# Binding a Desulfatibacillum sensory transduction regulator

Target sequence: MAGSWNCVRTRDLLEDLGVSIVKEDVSRGLLVASDEANAIINMVFDCDGEVLIMEQIVSVVPENNTEEFFKRVLQINREILYGAFAVDINARVLLFRATHPFDRLTKYMIESSLRGLEQAMGLFGTELARFHSAAG

Starting minibinder sequence: MSRKLSKEEREDIRLPVDSALEALGMSFEEFLEILKKSTPEEFDKEVDNVLDIALGQLRALLGKDRKELFELVKSFLKEEVKKQ

Computed backbone of the complex, before any changes:
Amino acid sequence: MAGSWNCVRTRDLLEDLGVSIVKEDVSRGLLVASDEANAIINMVFDCDGEVLIMEQIVSVVPENNTEEFFKRVLQINREILYGAFAVDINARVLLFRATHPFDRLTKYMIESSLRGLEQAMGLFGTELARFHSAAG
Amino acid sequence: MSRKLSKEEREDIRLPVDSALEALGMSFEEFLEILKKSTPEEFDKEVDNVLDIALGQLRALLGKDRKELFELVKSFLKEEVKKQ
Repeated sequence: MAGSWNCVRTRDLLEDLGVSIVKEDVSRGLLVASDEANAIINMVFDCDGEVLIMEQIVSVVPENNTEEFFKRVLQINREILYGAFAVDINARVLLFRATHPFDRLTKYMIESSLRGLEQAMGLFGTELARFHSAAG
Repeated sequence: MSRKLSKEEREDIRLPVDSALEALGMSFEEFLEILKKSTPEEFDKEVDNVLDIALGQLRALLGKDRKELFELVKSFLKEEVKKQ
């Protein structure tokens, strides 16, 4: 019940921001949205709870130089104000993740996380990708 | 009885698969070409790889365990290869 209201509100805020809704499952409080020109590619919005969870698959974790990759990701996270890079449970996938309480959720809070991912990819994306193309 | 995946199921599989392929730097069409050339063992390995990357999204959209998701993703990909 609260999840359905939160999902509708989140959807409305995303649409107001010009982000395309790719999938909506209000009964489970789930949205998928994209704005590919601005680095948002099938971002999942989990609205089932007191906290909005925004999460997107960004890349895979490189097979080599993994320690240096993780150190660099942690350093980059200091440059991101409204979210962070994270890894999945098996440390196979690099994710972007942000959380916002639904209590007094604003368009600004969502927008700031979306722009945070966009800016991080613009500033650091090529650097992170080089971990895959290095000989090791 | 065996039945075809619904339109909704196909969409709920396709979205996470696309996300995983984007992370691998590969288009869906490129992936299908790889699958067409694959032995049955290689096909299953490709399904496992995509599944492991997309697992979080697949669980969120479909609400099934990994074993069930493997069969659904495999079935979906076999159907997509046949369309080519």

Every structure and binding outcome here is a computed prediction, not an assay measurement.

## The contacts with target Val60 and their neighbours

Do the substitutions L24Y and I53E together loosen the binder's predicted hold on the target?

Result: Yes, the predicted hold is greatly reduced. In the starting design, binder Leu24 (helix 1) rests against target Val60, and binder Ile53 (helix 3) against Val60 and Val93. The mutant cannot be placed reliably on the target. A carboxylate between valines is a likely liability, but this pair cannot separate the substitutions. The starting design remains the running best.

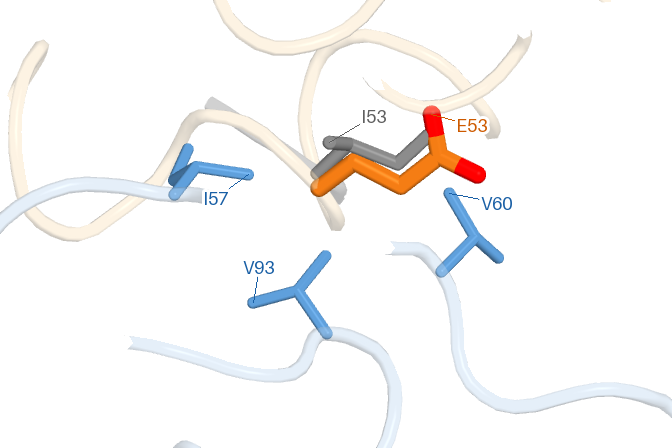
I53E beside target Ile57, Val60 and Val93, with the old side chain gray, the new one orange and target residues blue. Throughout, dashed lines are the polar contacts of just the one model drawn; the discussion ignores those that don't recur across predictions.

Would the L24Y, A60F mutant outcompete the running best?

Result: Plausibly not; they look evenly matched in the prediction. Binder Tyr24 keeps the contact with target Val60. On helix 3, binder Ala60 touches target Leu30, whereas Phe60 also reaches Val44 and Asp46. Binder Ile53 gains target Ile57, but binder Asn49 loses its hydrogen bond to target Arg92. Gains and losses may cancel, and neither substitution is kept.

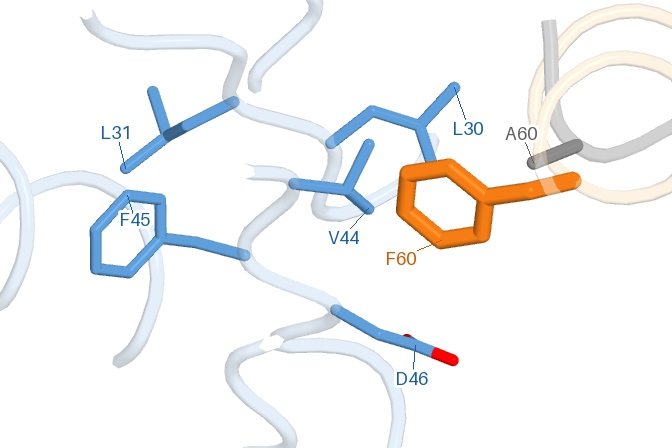
A60F with target Leu30, Val44 and Asp46.

What is the effect of A23L on predicted affinity?

Result: Predicted affinity falls sharply. Binder Ala23, on helix 1, sits against target Ser59, and with leucine there the model finds no dependable binding arrangement. The space probably fits a methyl group but not a large branched side chain. Ala23 stays.

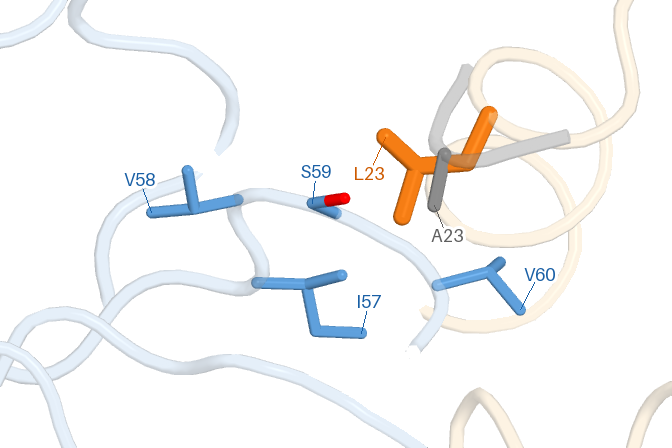
A23L beside target Ile57, Val58, Ser59 and Val60.

How does the Q57I, L62Y mutant compare with the running best?

Result: It probably underperforms. Binder Gln57, on helix 3, hydrogen-bonds to the backbone of target Asn42 and touches target Val44 and Ile57. Isoleucine has no amide and retains only the Val44 contact. Binder residue 62 just grazes target Arg28 as either leucine or tyrosine, while binder Leu15 gains target Val32 and Asn42. Losing the glutamine is the likelier cause, though it is not isolated. Both substitutions are dropped.

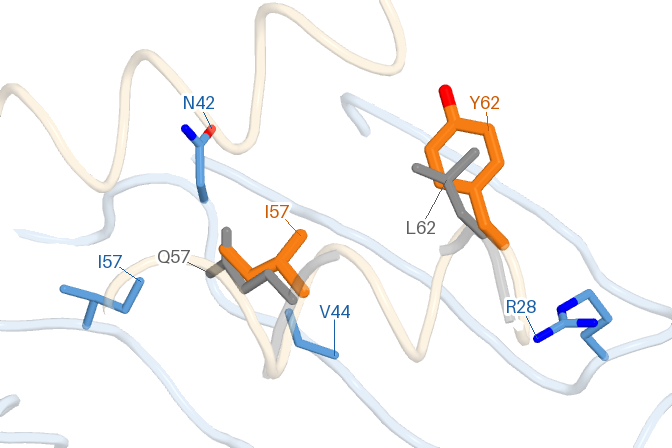
Q57I and L62Y with target Arg28, Asn42, Val44 and Ile57.

Do A23G and I53E together reduce how well the binder is predicted to hold on?

Result: Yes, the predicted hold is far weaker, with no reliable placement. Glycine removes the binder's methyl group beside target Ser59 and tends to destabilize helices, while glutamate puts a charge beside target Val60 and Val93. Either could be responsible, and neither is kept.

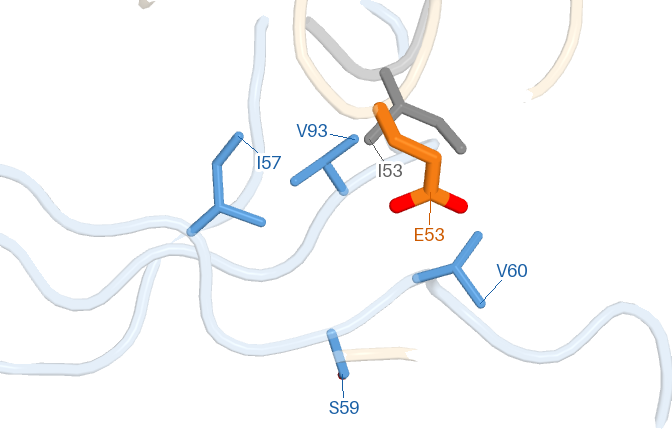
I53E with target Ile57, Ser59, Val60 and Val93.

## The strand at target Val22 and the length of binder helix 3

Would the L15I, N49K mutant outcompete the running best?

Result: Yes, it is predicted to do so by a wide margin. Binder Leu15, on helix 1, touches target Val22 and makes a backbone hydrogen bond to target Asn42. Ile15 keeps both and also nestles against Asn42. On helix 3, replacing Asn49 gives up the hydrogen bond to target Arg92, and Lys49 finds no lasting partner. Isoleucine may fit more snugly, but the credit belongs to the pair. This mutant becomes the running best.

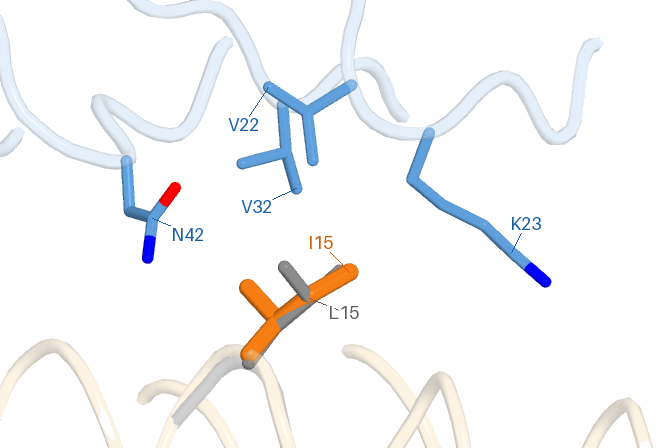
L15I with target Val22, Lys23, Val32 and Asn42.

What does E46R do to predicted affinity?

Result: It has no discernible effect on predicted affinity. Binder residue 46, on helix 3, makes no persistent target contact as glutamate or arginine, which probably explains why reversing its charge matters so little. Glu46 stays.

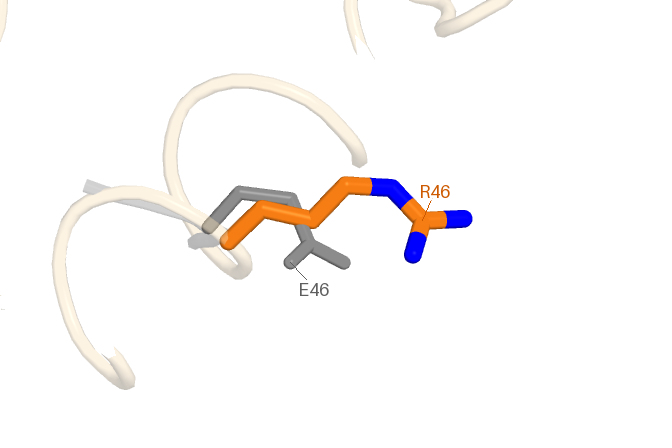
E46R, with no target residue close enough to be drawn.

How does L61A perform against the running best?

Result: It is predicted to underperform by a large margin. Binder residue 61, on helix 3, keeps its backbone hydrogen bond to target Arg28, and binder Ile53 even gains target Ile57. These contacts do not explain the loss. The leucine side chain may support the binder's own fold, and it is retained.

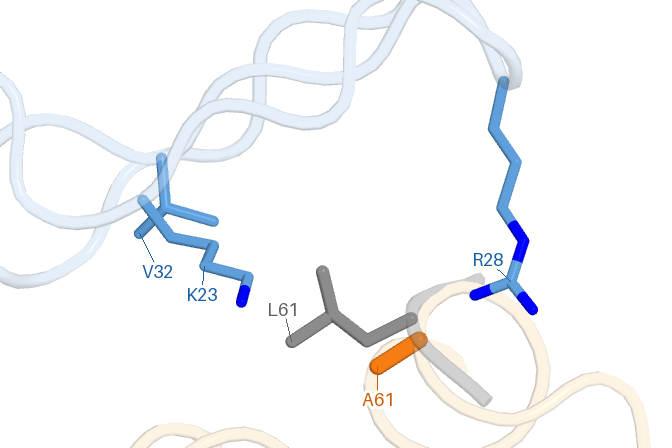
L61A near target Lys23, Arg28 and Val32.

Do I15V and A23S together weaken the predicted hold?

Result: Yes, the predicted hold drops steeply, and the mutant's position on the target is uncertain. Valine shortens the binder side chain that meets target Val22 and Asn42, while serine adds a hydroxyl in the apparently tight space beside target Ser59. Both could disturb how helix 1 sits, and neither is carried forward.

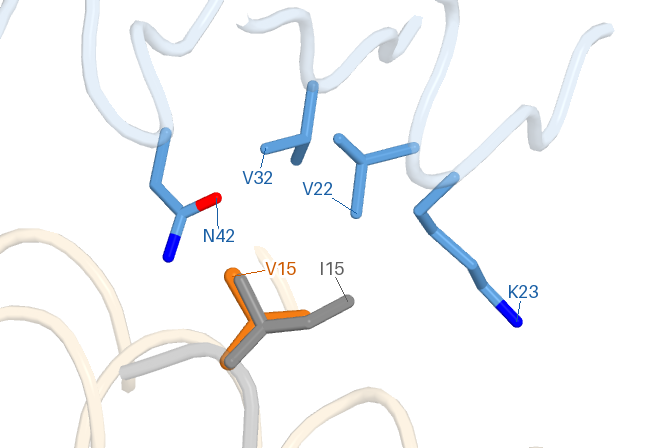
I15V with target Val22, Lys23, Val32 and Asn42.

Would the I53Y, L61A mutant outcompete the running best?

Result: No, it would plausibly lose by a long way, as the model cannot settle on a bound arrangement. Tyrosine may be too bulky for binder Ile53's place against target Val60 and Val93. However, L61A is very damaging alone, so tyrosine's share is unknown. The running best is unchanged.

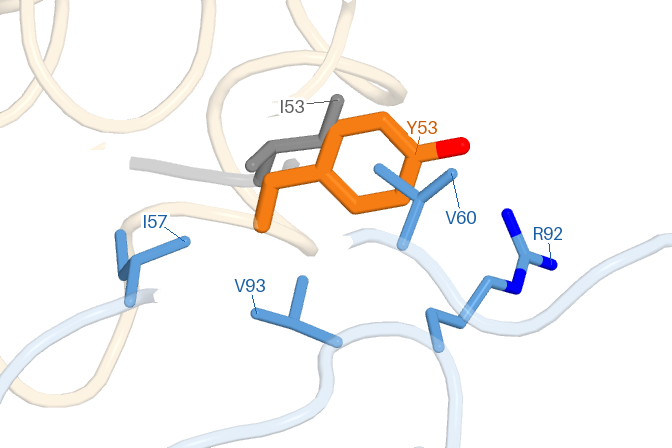
I53Y with target Ile57, Val60, Arg92 and Val93.

## The surface at target Leu30 and Val44, and the surrounding interface

What is the effect of A60F alone on predicted affinity?

Result: Predicted affinity increases. In the running best, binder Ala60 makes a backbone hydrogen bond to target Arg28. Phe60 instead lays its ring against target Leu30, Val44 and Asp46, probably burying surface that alanine cannot reach. Its earlier even result came with L24Y and without L15I and N49K, so either difference could have masked the benefit. A60F joins the running best.

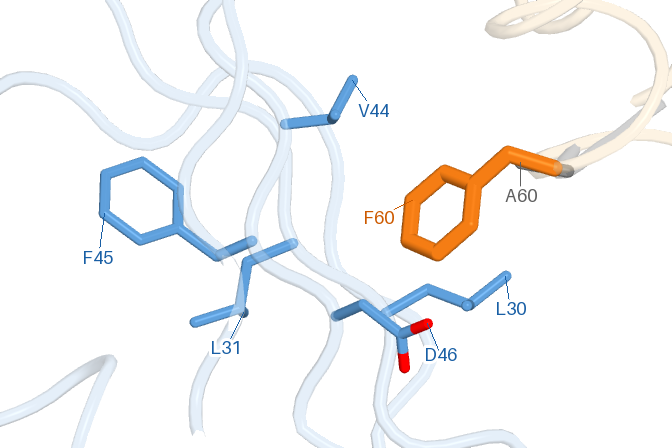
A60F against target Leu30, Val44 and Asp46.

How does F60I compare with the running best?

Result: It probably underperforms. Binder Ile60 still touches target Leu30 and Val44 but no longer reaches Asp46. Since both alanine and isoleucine trail phenylalanine, this surface seems to reward the reach and flat face of a ring, beyond hydrophobicity alone. Phe60 stays.

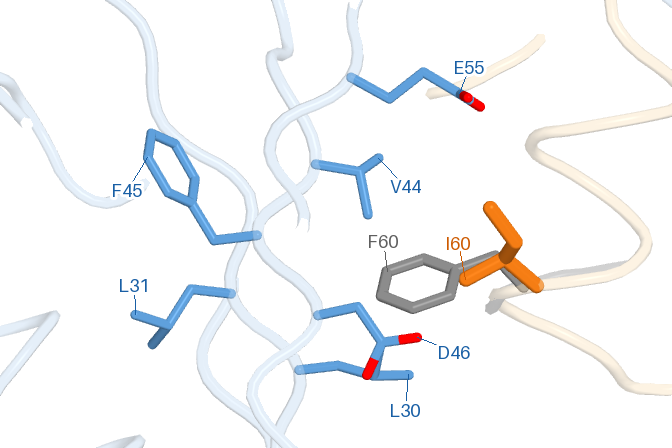
F60I with target Leu30, Val44 and Asp46.

Does I15V alone reduce the predicted hold?

Result: Yes, the predicted hold is reduced. Binder Val15 keeps the contact and backbone hydrogen bond with target Asn42, but trades target Val22 for Val32, and binder Ser19 loses touch with target Ile57. Valine is branched like isoleucine but seems too short. The loss is milder than with A23S alongside, hinting that serine added harm, although that mutant lacked Phe60. Ile15 stays.

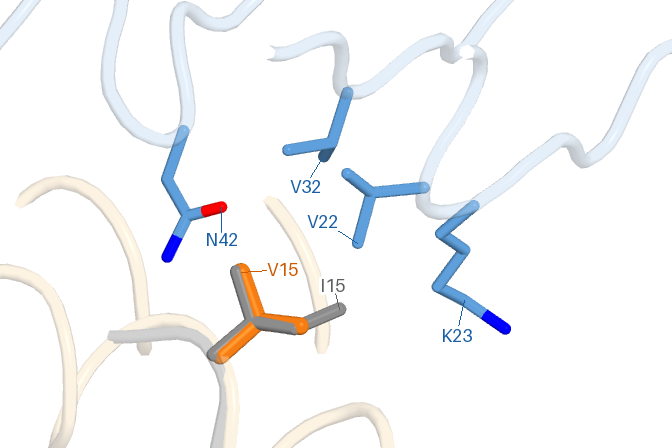
I15V among target Val22, Lys23, Val32 and Asn42.

Would the single I53E mutant outcompete the running best?

Result: No, it is predicted to lose heavily, with no dependable placement on the target. Binder Ile53 covers target Val60 and Val93, where glutamate would probably shed water without adequate compensation. This substitution alone could account for the losses in both earlier pairs containing it. Ile53 stays.

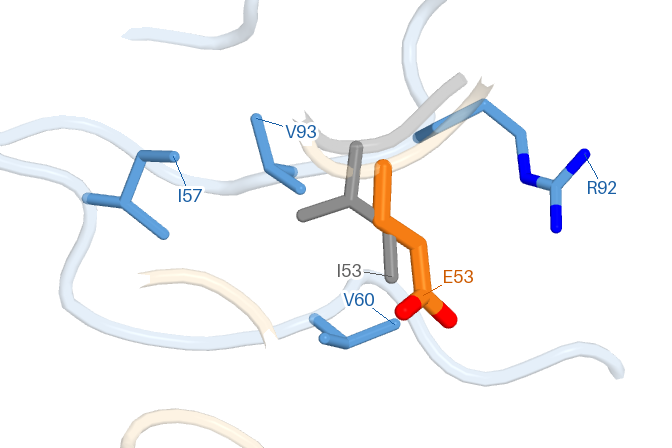
I53E with target Ile57, Val60, Arg92 and Val93.

What does S19K do to predicted affinity?

Result: Predicted affinity decreases greatly. Binder Ser19, on helix 1, hydrogen-bonds to target Asn42 and lies against target Ile57. With lysine, the model cannot position the binder reliably. A long, charged side chain probably crowds a site suited to a small hydroxyl, so Ser19 is kept.

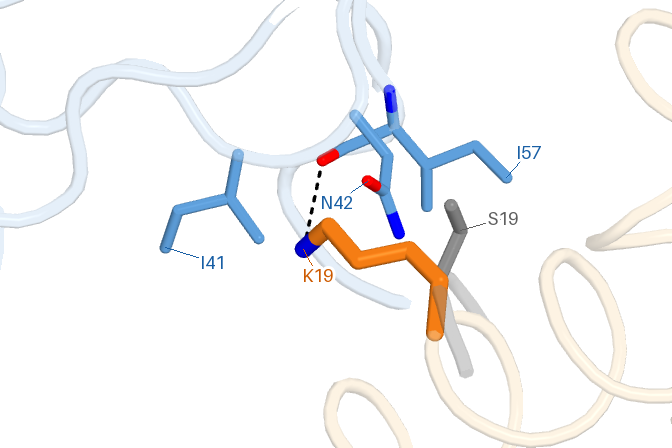
S19K with target Ile41, Asn42 and Ile57.

How does D48N perform against the running best?

Result: It probably matches it. Binder residue 48, on helix 3, has no lasting target contact as aspartate or asparagine, so removing its charge appears to matter little. Asp48 stays.

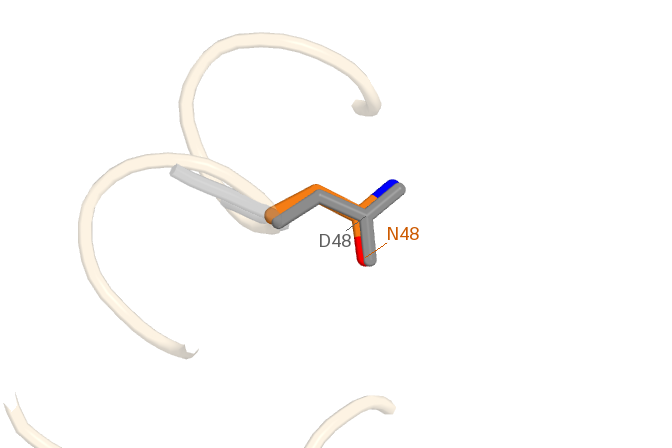
D48N, with no target residue near enough to be shown.

## The whole interface

The best design overall carries L15I, N49K and A60F. It is predicted to bind far better than the starting design, and its interface is modelled with confidence.

Final sequence: MSRKLSKEEREDIRIPVDSALEALGMSFEEFLEILKKSTPEEFDKEVDKVLDIALGQLRFLLGKDRKELFELVKSFLKEEVKKQ

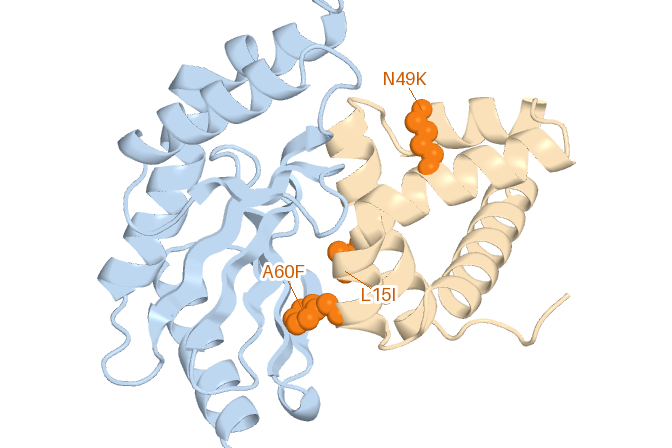
The final complex, with the target pale blue, the binder pale orange and side chains that differ from the start as orange spheres.

On binder helix 1, the predictions favor isoleucine at position 15 against target Val22 and Asn42, a small hydrogen-bonding serine at 19 beside Asn42, and alanine at 23 against Ser59. Binder Glu8 and Asp12 also form salt bridges with target Lys23, and binder Glu22 touches target Ile41, though none of these is varied.

On helix 3, they favor hydrophobic isoleucine at 53 over target Val60 and Val93, an aromatic ring at 60 across Leu30, Val44 and Asp46, and leucine at 61. Glutamine at 57 probably helps by bonding to the target's Asn42 backbone. Binder Asp52, also unvaried, pairs with target Arg92, and Lys49 comes with the gain from Ile15 despite having no steady partner.

The predictions argue against lysine at binder position 19, bulk at 23, negative charge at 53, and smaller side chains at 15, 60 or 61. The charge changes at 46 and 48, away from the target, make little predicted difference.